# A minibinder at the strands and loops of an M23B peptidase

An isoleucine on one strand of the target, an M23B family peptidase from Gammaproteobacteria, lies beneath the hydrophobic face of the starting binder's first helix. The binder's third helix meets acidic loops nearby, and its tail, rich in aspartate, runs across basic and aromatic side chains. All structures and outcomes here come from computed models of the interface, not from measurement.

Target sequence: MAPRGSRFHRGLDIACYAGSEVYSVSAGIVTKIGYPYDPRHPIKGKLRYVEVQDGDGMRSRYFYVSPLVEVGDVVRRRELIGVTQGLINIYPGITDHFHFEVKSERGQFLNPHDYLDKKGVGY

Starting binder, 83 residues: QLSKEEREENFSVLVLALAFHAKNSNDPKLILKLLRLIIKMAPHFSKRVIIRAISRAVRLLRRGRQASADDDDYYSSSDDDDQ

A model of the two together, with the target as the first chain:
Amino acid sequence: MAPRGSRFHRGLDIACYAGSEVYSVSAGIVTKIGYPYDPRHPIKGKLRYVEVQDGDGMRSRYFYVSPLVEVGDVVRRRELIGVTQGLINIYPGITDHFHFEVKSERGQFLNPHDYLDKKGVGY
Amino acid sequence: QLSKEEREENFSVLVLALAFHAKNSNDPKLILKLLRLIIKMAPHFSKRVIIRAISRAVRLLRRGRQASADDDDYYSSSDDDDQ
């Protein structure tokens, strides 16, 4: 049985092997490649996220993903945007995953399951 | 063969992308390109689609770099107690 994302206050964790391919849930533009943690941290500072804004203005974020895209790129639905980073080497005992969040244009966190269902993406 | 919804989505993403690049480059030619795109495509879409695309572009262009990306960034809490 495939692992499922755990319930988090702000997003969804999706279990996967490190180096797994991550595809954009939606068409959109890559608006940011950011840091989940302080980039000055010697270990956690290497973790990244990719943000894609869709045509409705919703902003999705894919955490713990080494980007294969650049800020300003237009991406299509199901276009490869990155590969997952290894968390086991950072947090011993944790299962590798990536974390997915979605916000409205105004910054309100939205239910990621509802967004995935709307875009026709299964886990 | 693209559906109506796909054409509307593609248009909305292109408008947003041009607005994004115009905002970040300080290149006035990109604003002109955005306006030309909207004018050229307006007859092919409903007024609602056009107005929504413009509204999103205007909000993006008017929103400063006010830490909105920094407001959404987790690194200000990177020393949290996950250890």
């Amino acid at each position: 049985m495939a692992p499922r994302g755990s319930r988090f206050h702000r997003g969804l964790d999706i279990a996967c092997y490190a180096g797994s391919e991550v595809y954009s849930v939606s068409a959109g533009i890559v608006t940011k490649i950011g840091y989940p943690y302080d980039p000055r941290h010697p270990i956690k500072g290497k973790l990244r996220y990719v943000e894609v804004q869709d045509g409705d203005g919703m902003r999705s974020r894919y955490f713990y993903v080494s980007p294969l895209v650049e800020v300003g790129d237009v991406v299509r639905r199901r276009e490869l945007i990155g590969v997952t980073q290894g968390l086991i080497n950072i947090y011993p005992g944790i299962t590798d995953h990536f974390h997915f969040e979605v916000k409205s244009e105004r910054g309100q966190f939205l239910n990621p399951h509802d967004y995935l269902d709307k875009k026709g993406v299964g886990y | 063969q693209l559906s109506k919804e796909e054409r509307e989505e593609n248009f909305s993403v292109l408008v947003l992308a041009l607005a994004f690049h115009a905002k970040n480059s300080n290149d006035p030619k990109l604003i002109l390109k955005l306006l030309r795109l909207i004018i050229k495509m307006a007859p092919h879409f409903s007024k609602r689609v056009i107005i929504r695309a413009i509204s999103r572009a205007v909000r993006l262009l008017r929103r400063g770099r006010q830490a909105s990306a920094d407001d959404d960034d987790y690194y200000s809490s990177s020393d949290d107690d996950d250890q």

Each candidate is made from, and compared with, the best design so far, called the reference. Mutations are always in the binder, and target residues are identified as such.

## The first helix and its supporting contacts

With tryptophan in place of Ala17, predicted affinity falls. The alanine sits against target Ile29, whereas the candidate cannot be placed on the target with confidence. An indole ring may be too large for this spot on the first helix.

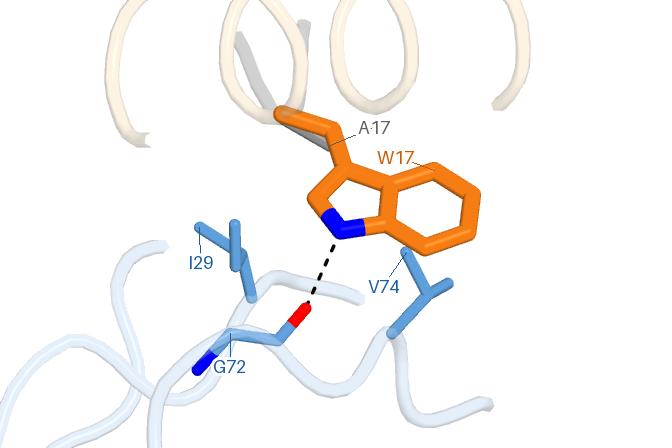
Tryptophan in place of Ala17 near target Ile29, Gly72 and Val74, with the old side chain gray, the new one orange and target residues blue. Throughout, dashed lines are the polar contacts of just the one model drawn; the text counts only contacts that most of the models share.

A candidate with serine in place of Val13, phenylalanine in place of Tyr75 and arginine in place of Asp82 ranks far worse. In the reference, Val13 covers target Ala27 and Gly28, Tyr75 lies along target Tyr37 to Pro39, and Asp82 pairs with target Lys44. No reliable pose emerges. Lost hydrophobic cover and the reversed charge are both plausible causes.

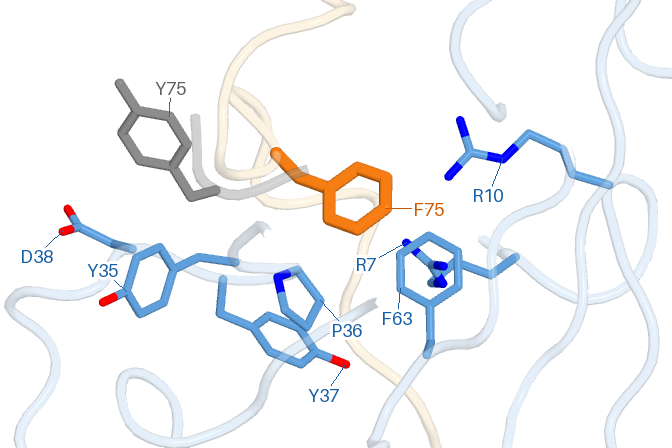
Phenylalanine in place of Tyr75, near target Arg10, Tyr37 and Asp38.

Leucine in place of Val13, glutamate in place of Arg59 and phenylalanine in place of Tyr74 weaken the modelled interaction. Arg59 forms a salt bridge with target Glu105, which glutamate would be expected to repel. Tyr74 hydrogen-bonds to target Arg10 and Glu101, and phenylalanine lacks its hydroxyl. The new pose is uncertain, so neither explanation can be confirmed.

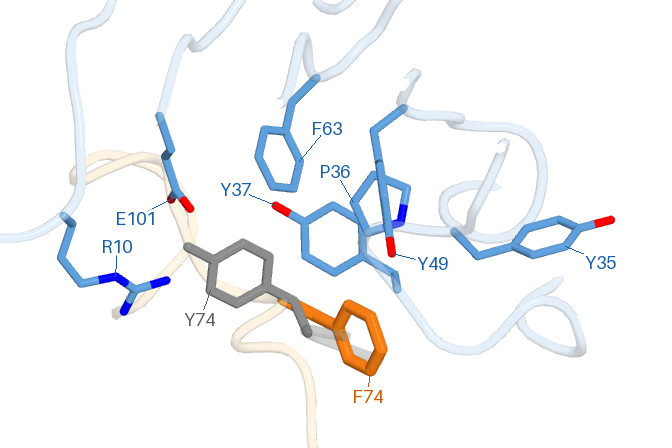
Phenylalanine in place of Tyr74, among target Arg10, Pro36, Phe63 and Glu101.

Tyrosine in place of Phe20, together with serine in place of Asp73, is expected to reduce affinity. The ring keeps target Ile29, Thr31 and Gly72 but loses Val71, while the serine gives up a salt bridge to target Lys32. The binder shifts, and new polar contacts from Arg56 and Tyr75 apparently do not compensate.

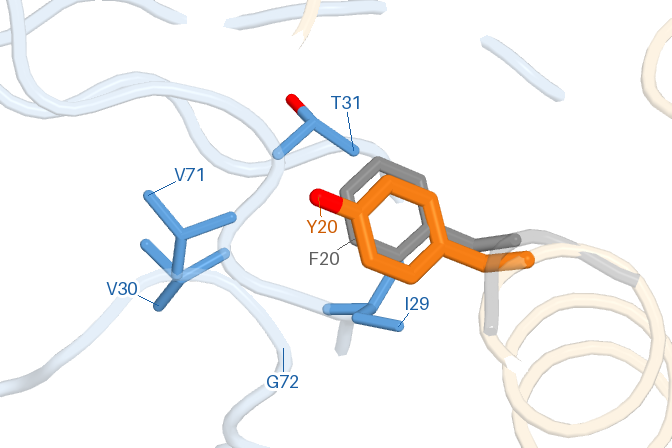
Tyrosine in place of Phe20, beside target Ile29, Thr31, Val71 and Gly72.

Predicted affinity falls steeply with valine in place of Leu16, leucine in place of Ala17 and asparagine in place of Leu37. The original residues at 16 and 17 both touch target Ile29, and Leu16 also reaches target Gln53. The candidate has no dependable pose. Reshaping this face may spoil the fit, while a polar residue at 37, which has no regular target contact, could unsettle the binder's fold.

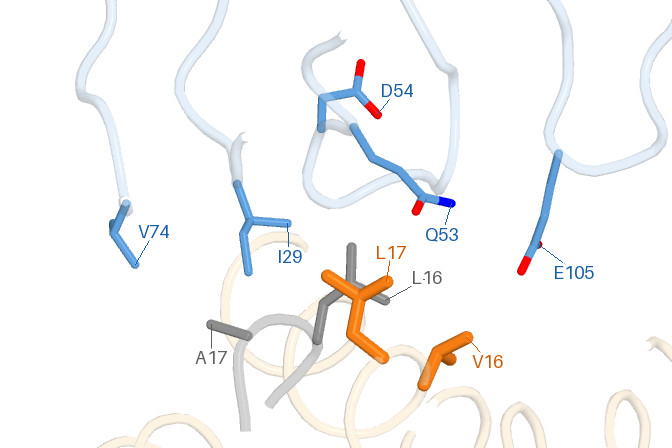
Valine in place of Leu16 and leucine in place of Ala17, laid onto the reference pose near target Ile29 and Gln53.

The candidate carrying alanine in place of Val13 and asparagine in place of Phe20 is predicted to bind much more weakly. Its placement is unresolved. Both mutations remove nonpolar surface from the face that covers target Ala27 to Ile29 and Val71, a likely reason for the loss.

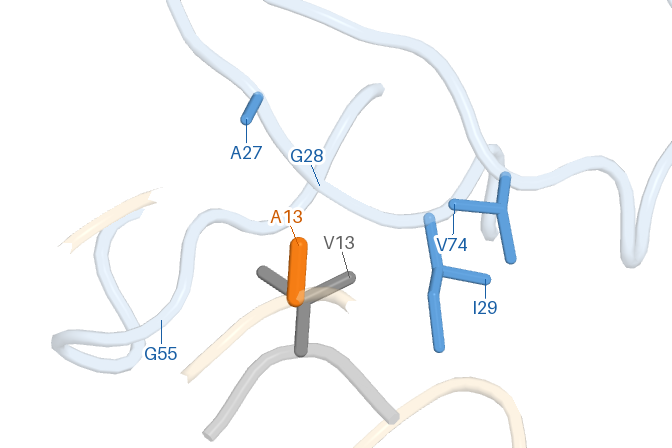
Alanine in place of Val13, near target Ala27, Gly28 and Ile29.

Combining tyrosine in place of Phe20, lysine in place of Arg56 and glutamate in place of Asp79 gives a design that ranks worse. In a shifted pose, the tyrosine loses target Val71 and Gly72. Lysine keeps a hydrogen bond to the backbone of target Asp56 but not the salt bridge, and position 79 stays uninvolved. Both Tyr20 candidates leave target Val71, suggesting that the hydroxyl fits poorly, though neither tests it alone.

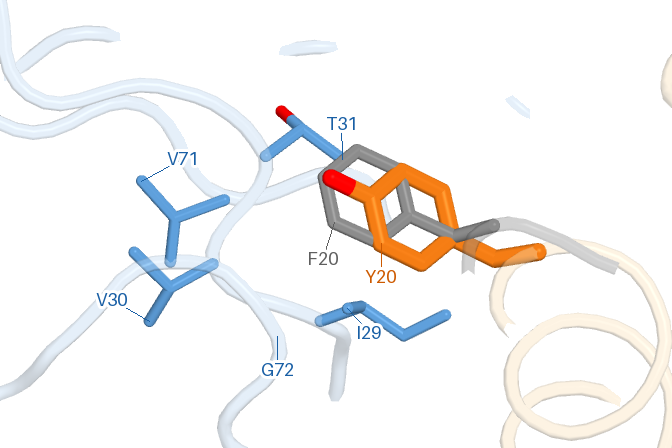
Tyrosine in place of Phe20, with target Ile29, Thr31, Val71 and Gly72.

## The third helix and the acidic tail

Serine in place of Asp72 and aspartate in place of Ser78 leave predicted affinity about the same. Asp72 forms salt bridges with target Arg59, Arg61 and Lys103, whereas serine only grazes target Lys32 and Tyr49. Position 78 has no lasting contact either way. Relief of repulsion from target Glu51, and a new salt bridge from binder Arg56 to target Glu105, may offset the loss. The starting design remains the reference.

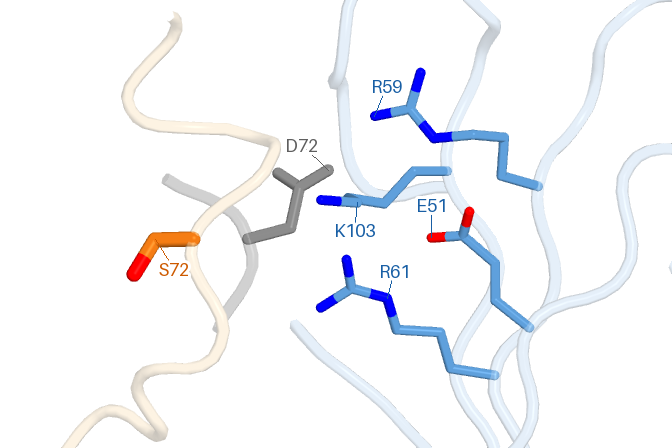
Serine in place of Asp72, near target Glu51, Arg59, Arg61 and Lys103.

With histidine in place of Arg56 and phenylalanine in place of Asp80, the modelled interaction gets stronger. Histidine gives up the salt bridge to target Asp56 but keeps the bond to its backbone, rests against target Gly57 and hydrogen-bonds to target Glu105. A compact polar ring may suit the space between these loops. Phe80 has no steady partner in this model. Both mutations enter the reference.

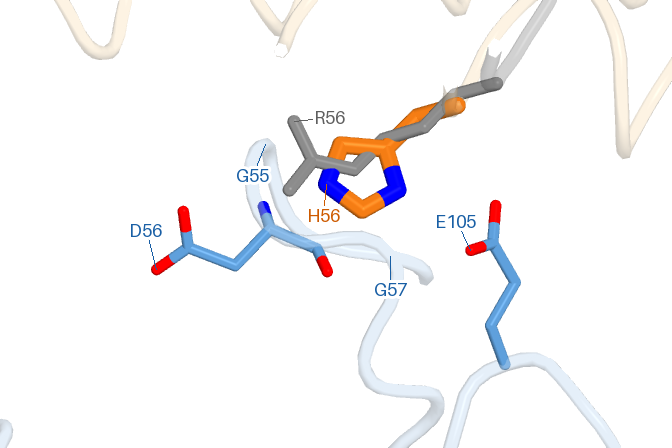
Histidine in place of Arg56, among target Gly55, Asp56, Gly57 and Glu105.

Methionine in place of Leu60 is expected to enhance affinity. Leucine only brushes target Gln53, and the more flexible methionine lightly touches target Thr31 as well. In the tail, Tyr75 gains a hydrogen bond to target Arg61 while Tyr74 leaves target Pro36. These small changes explain the gain only in part, but the mutation is tested alone. It is carried forward.

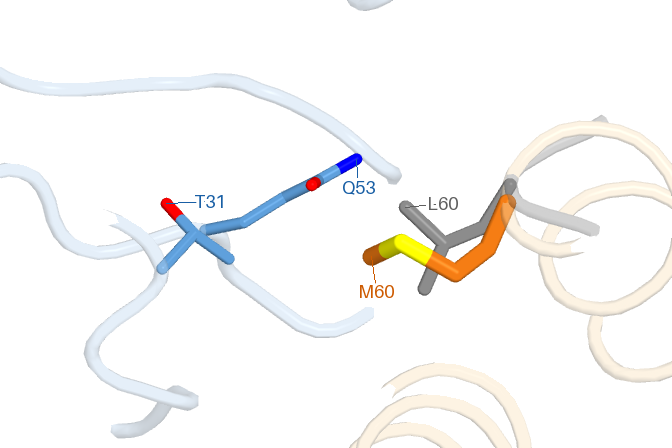
Methionine in place of Leu60, beside target Thr31 and Gln53.

Restoring arginine in place of His56 and aspartate in place of Phe80 lowers predicted affinity. Arginine regains the salt bridge to target Asp56 but loses target Gly57 and Glu105. Phe80, which in the current reference lies against target Tyr64 and Tyr91, gives way to a side chain with no stable contact. Either loss could matter.

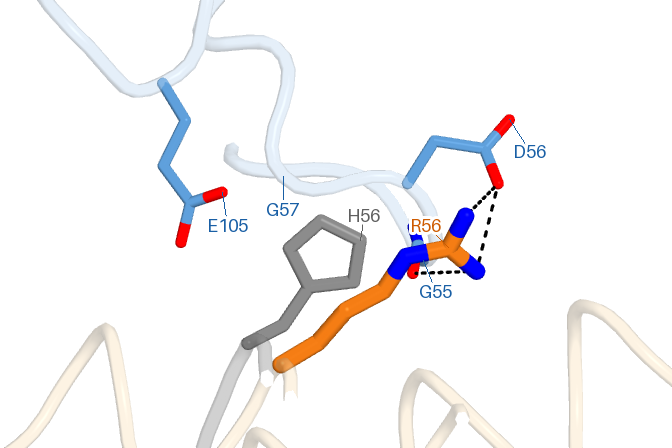
Arginine in place of His56, near target Gly55, Asp56 and Glu105.

Arginine in place of His56, paired with serine in place of Phe80, ranks worse. The arginine again misses target Glu105, and the serine merely skims target Tyr37. Since a neutral residue at 80 does not rescue the design, aspartate's charge is unlikely to explain the preceding result by itself.

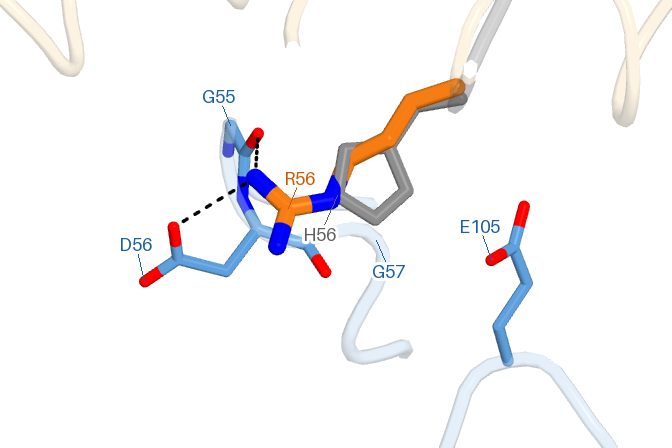
Arginine in place of His56, with target Asp56, Gly57 and Glu105.

Predicted affinity is essentially unchanged by serine in place of Arg48 and serine in place of Phe80, and the reference stands. Position 48 has no regular target contact, and Ser80 loses those with target Tyr64 and Tyr91. The ring thus appears dispensable here, which points to position 56 as the likelier source of the two preceding losses.

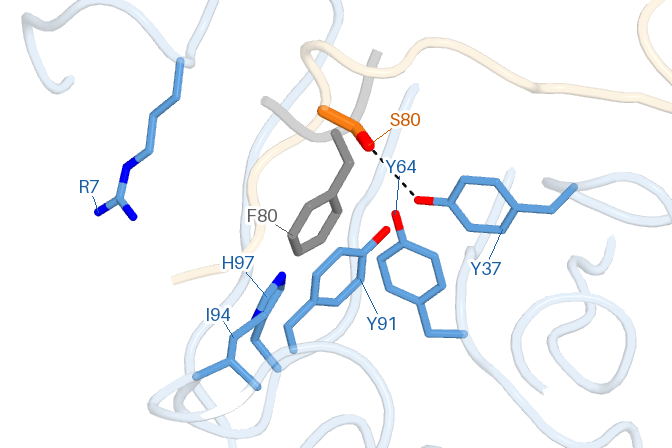
Serine in place of Phe80, near target Tyr37, Tyr64 and Tyr91.

A candidate with arginine in place of His56, glutamate in place of Tyr74 and aspartate in place of Phe80 is predicted to bind more weakly. Besides the lost bond to target Glu105, it forfeits the contacts that Tyr74 now makes with target Tyr37 to Pro39. Asp80 scarcely reaches target Arg7, and Leu16 and Ala17 come away from target Ile29.

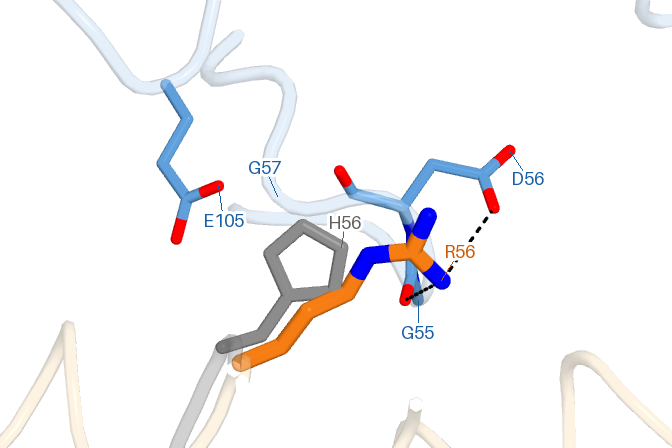
Arginine in place of His56, beside target Gly55, Asp56, Gly57 and Glu105.

## The first helix and the tail's aromatic patch

Predicted affinity rises with isoleucine in place of Val13, histidine in place of Ala69 and leucine in place of Tyr75. Isoleucine keeps target Ala27 and Gly28 and adds Gly55 and Val74. Leucine loses target Arg10 and Arg61, but retains a backbone hydrogen bond to target Pro36 and nestles among target Tyr37, Phe63, Tyr64 and His99. His69 makes no steady contact. Better nonpolar packing at 13 and 75 is a reasonable inference, although the pose also shifts and no mutation is isolated. All three join the reference.

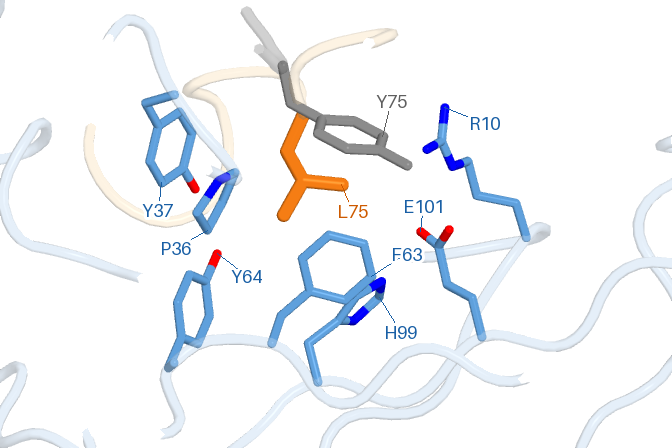
Leucine in place of Tyr75, among target Pro36, Tyr37, Phe63, Tyr64 and His99.

The modelled interaction gets weaker with lysine in place of His21, isoleucine in place of Leu35 and alanine in place of Ser55. His21 touches target Gly72 and hydrogen-bonds to its backbone, while lysine does neither. The other two positions have no regular target contacts. Binder Glu9 also leaves target Gly55, so the first helix may be less well held at both ends.

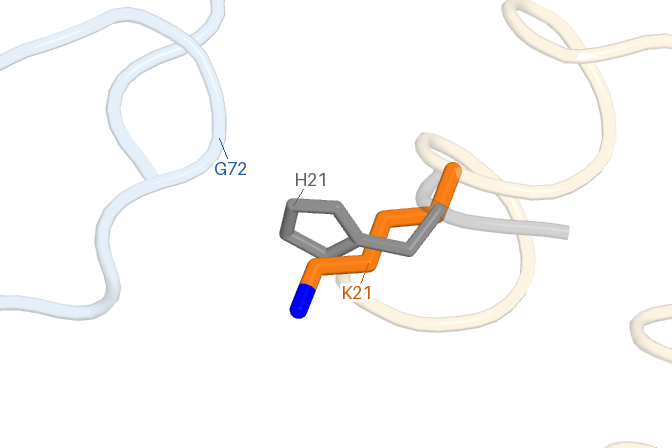
Lysine in place of His21, next to target Gly72.

Alanine in place of Ser76 ranks about level with the reference and is not kept. Both side chains only glance off target Tyr37, suggesting that the hydroxyl contributes little. New contacts farther along the tail, including a salt bridge from Asp81 to target Lys44, bring no clear benefit.

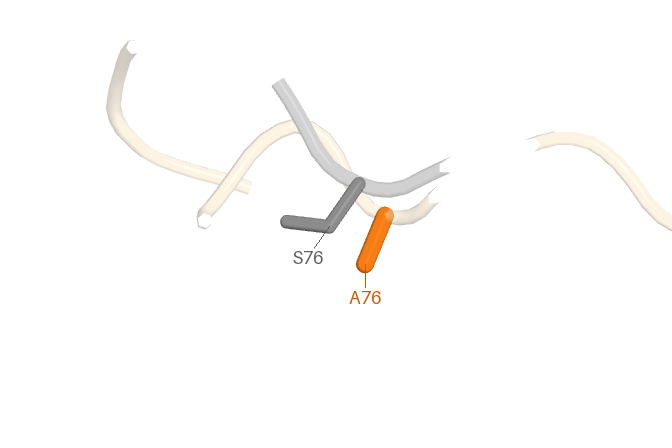
Alanine in place of Ser76, with no target residue close enough to be drawn.

## The whole interface

The best design carries Ile13, His56, Met60, His69, Leu75 and Phe80. It ranks far better than the starting binder, and its interface is modelled with confidence.

Final binder: QLSKEEREENFSILVLALAFHAKNSNDPKLILKLLRLIIKMAPHFSKRVIIRAISHAVRMLRRGRQASHDDDDYLSSSDFDDQ

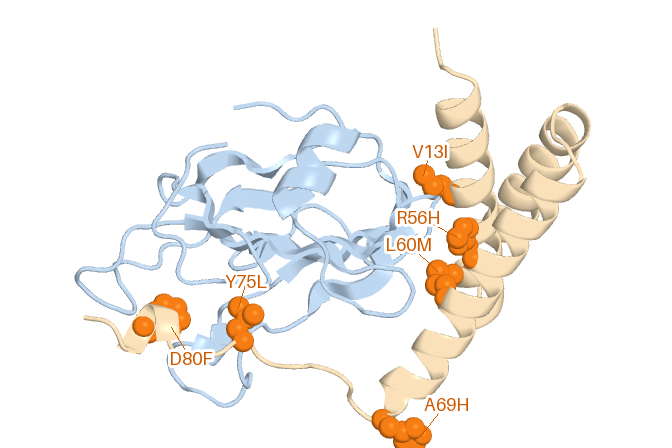
The whole final complex, with the target pale blue, the binder pale orange and side chains that differ from the start as orange spheres.

The predictions favor a closely fitted nonpolar face over target Ala27 to Ile29, supplied by Ile13, Leu16 and Phe20, with His21 bonding to the backbone of target Gly72. On the third helix, they favor histidine at 56 and arginine at 59 facing target Glu105, and methionine at 60 against target Thr31. In the tail, the preferred design has Tyr74 along target Pro36 to Asp38, leucine at 75 in the aromatic patch, and aspartates near basic target residues. The side chains at 72, 76 and 80 appear more forgiving.

The clearest thing to avoid is tryptophan at 17. The predictions also disfavor small or polar residues at 13 and 20, leucine at 13, tyrosine at 20, lysine at 21, long basic side chains at 56, and glutamate at 59 or 74, though these cautions all rest on combined mutations.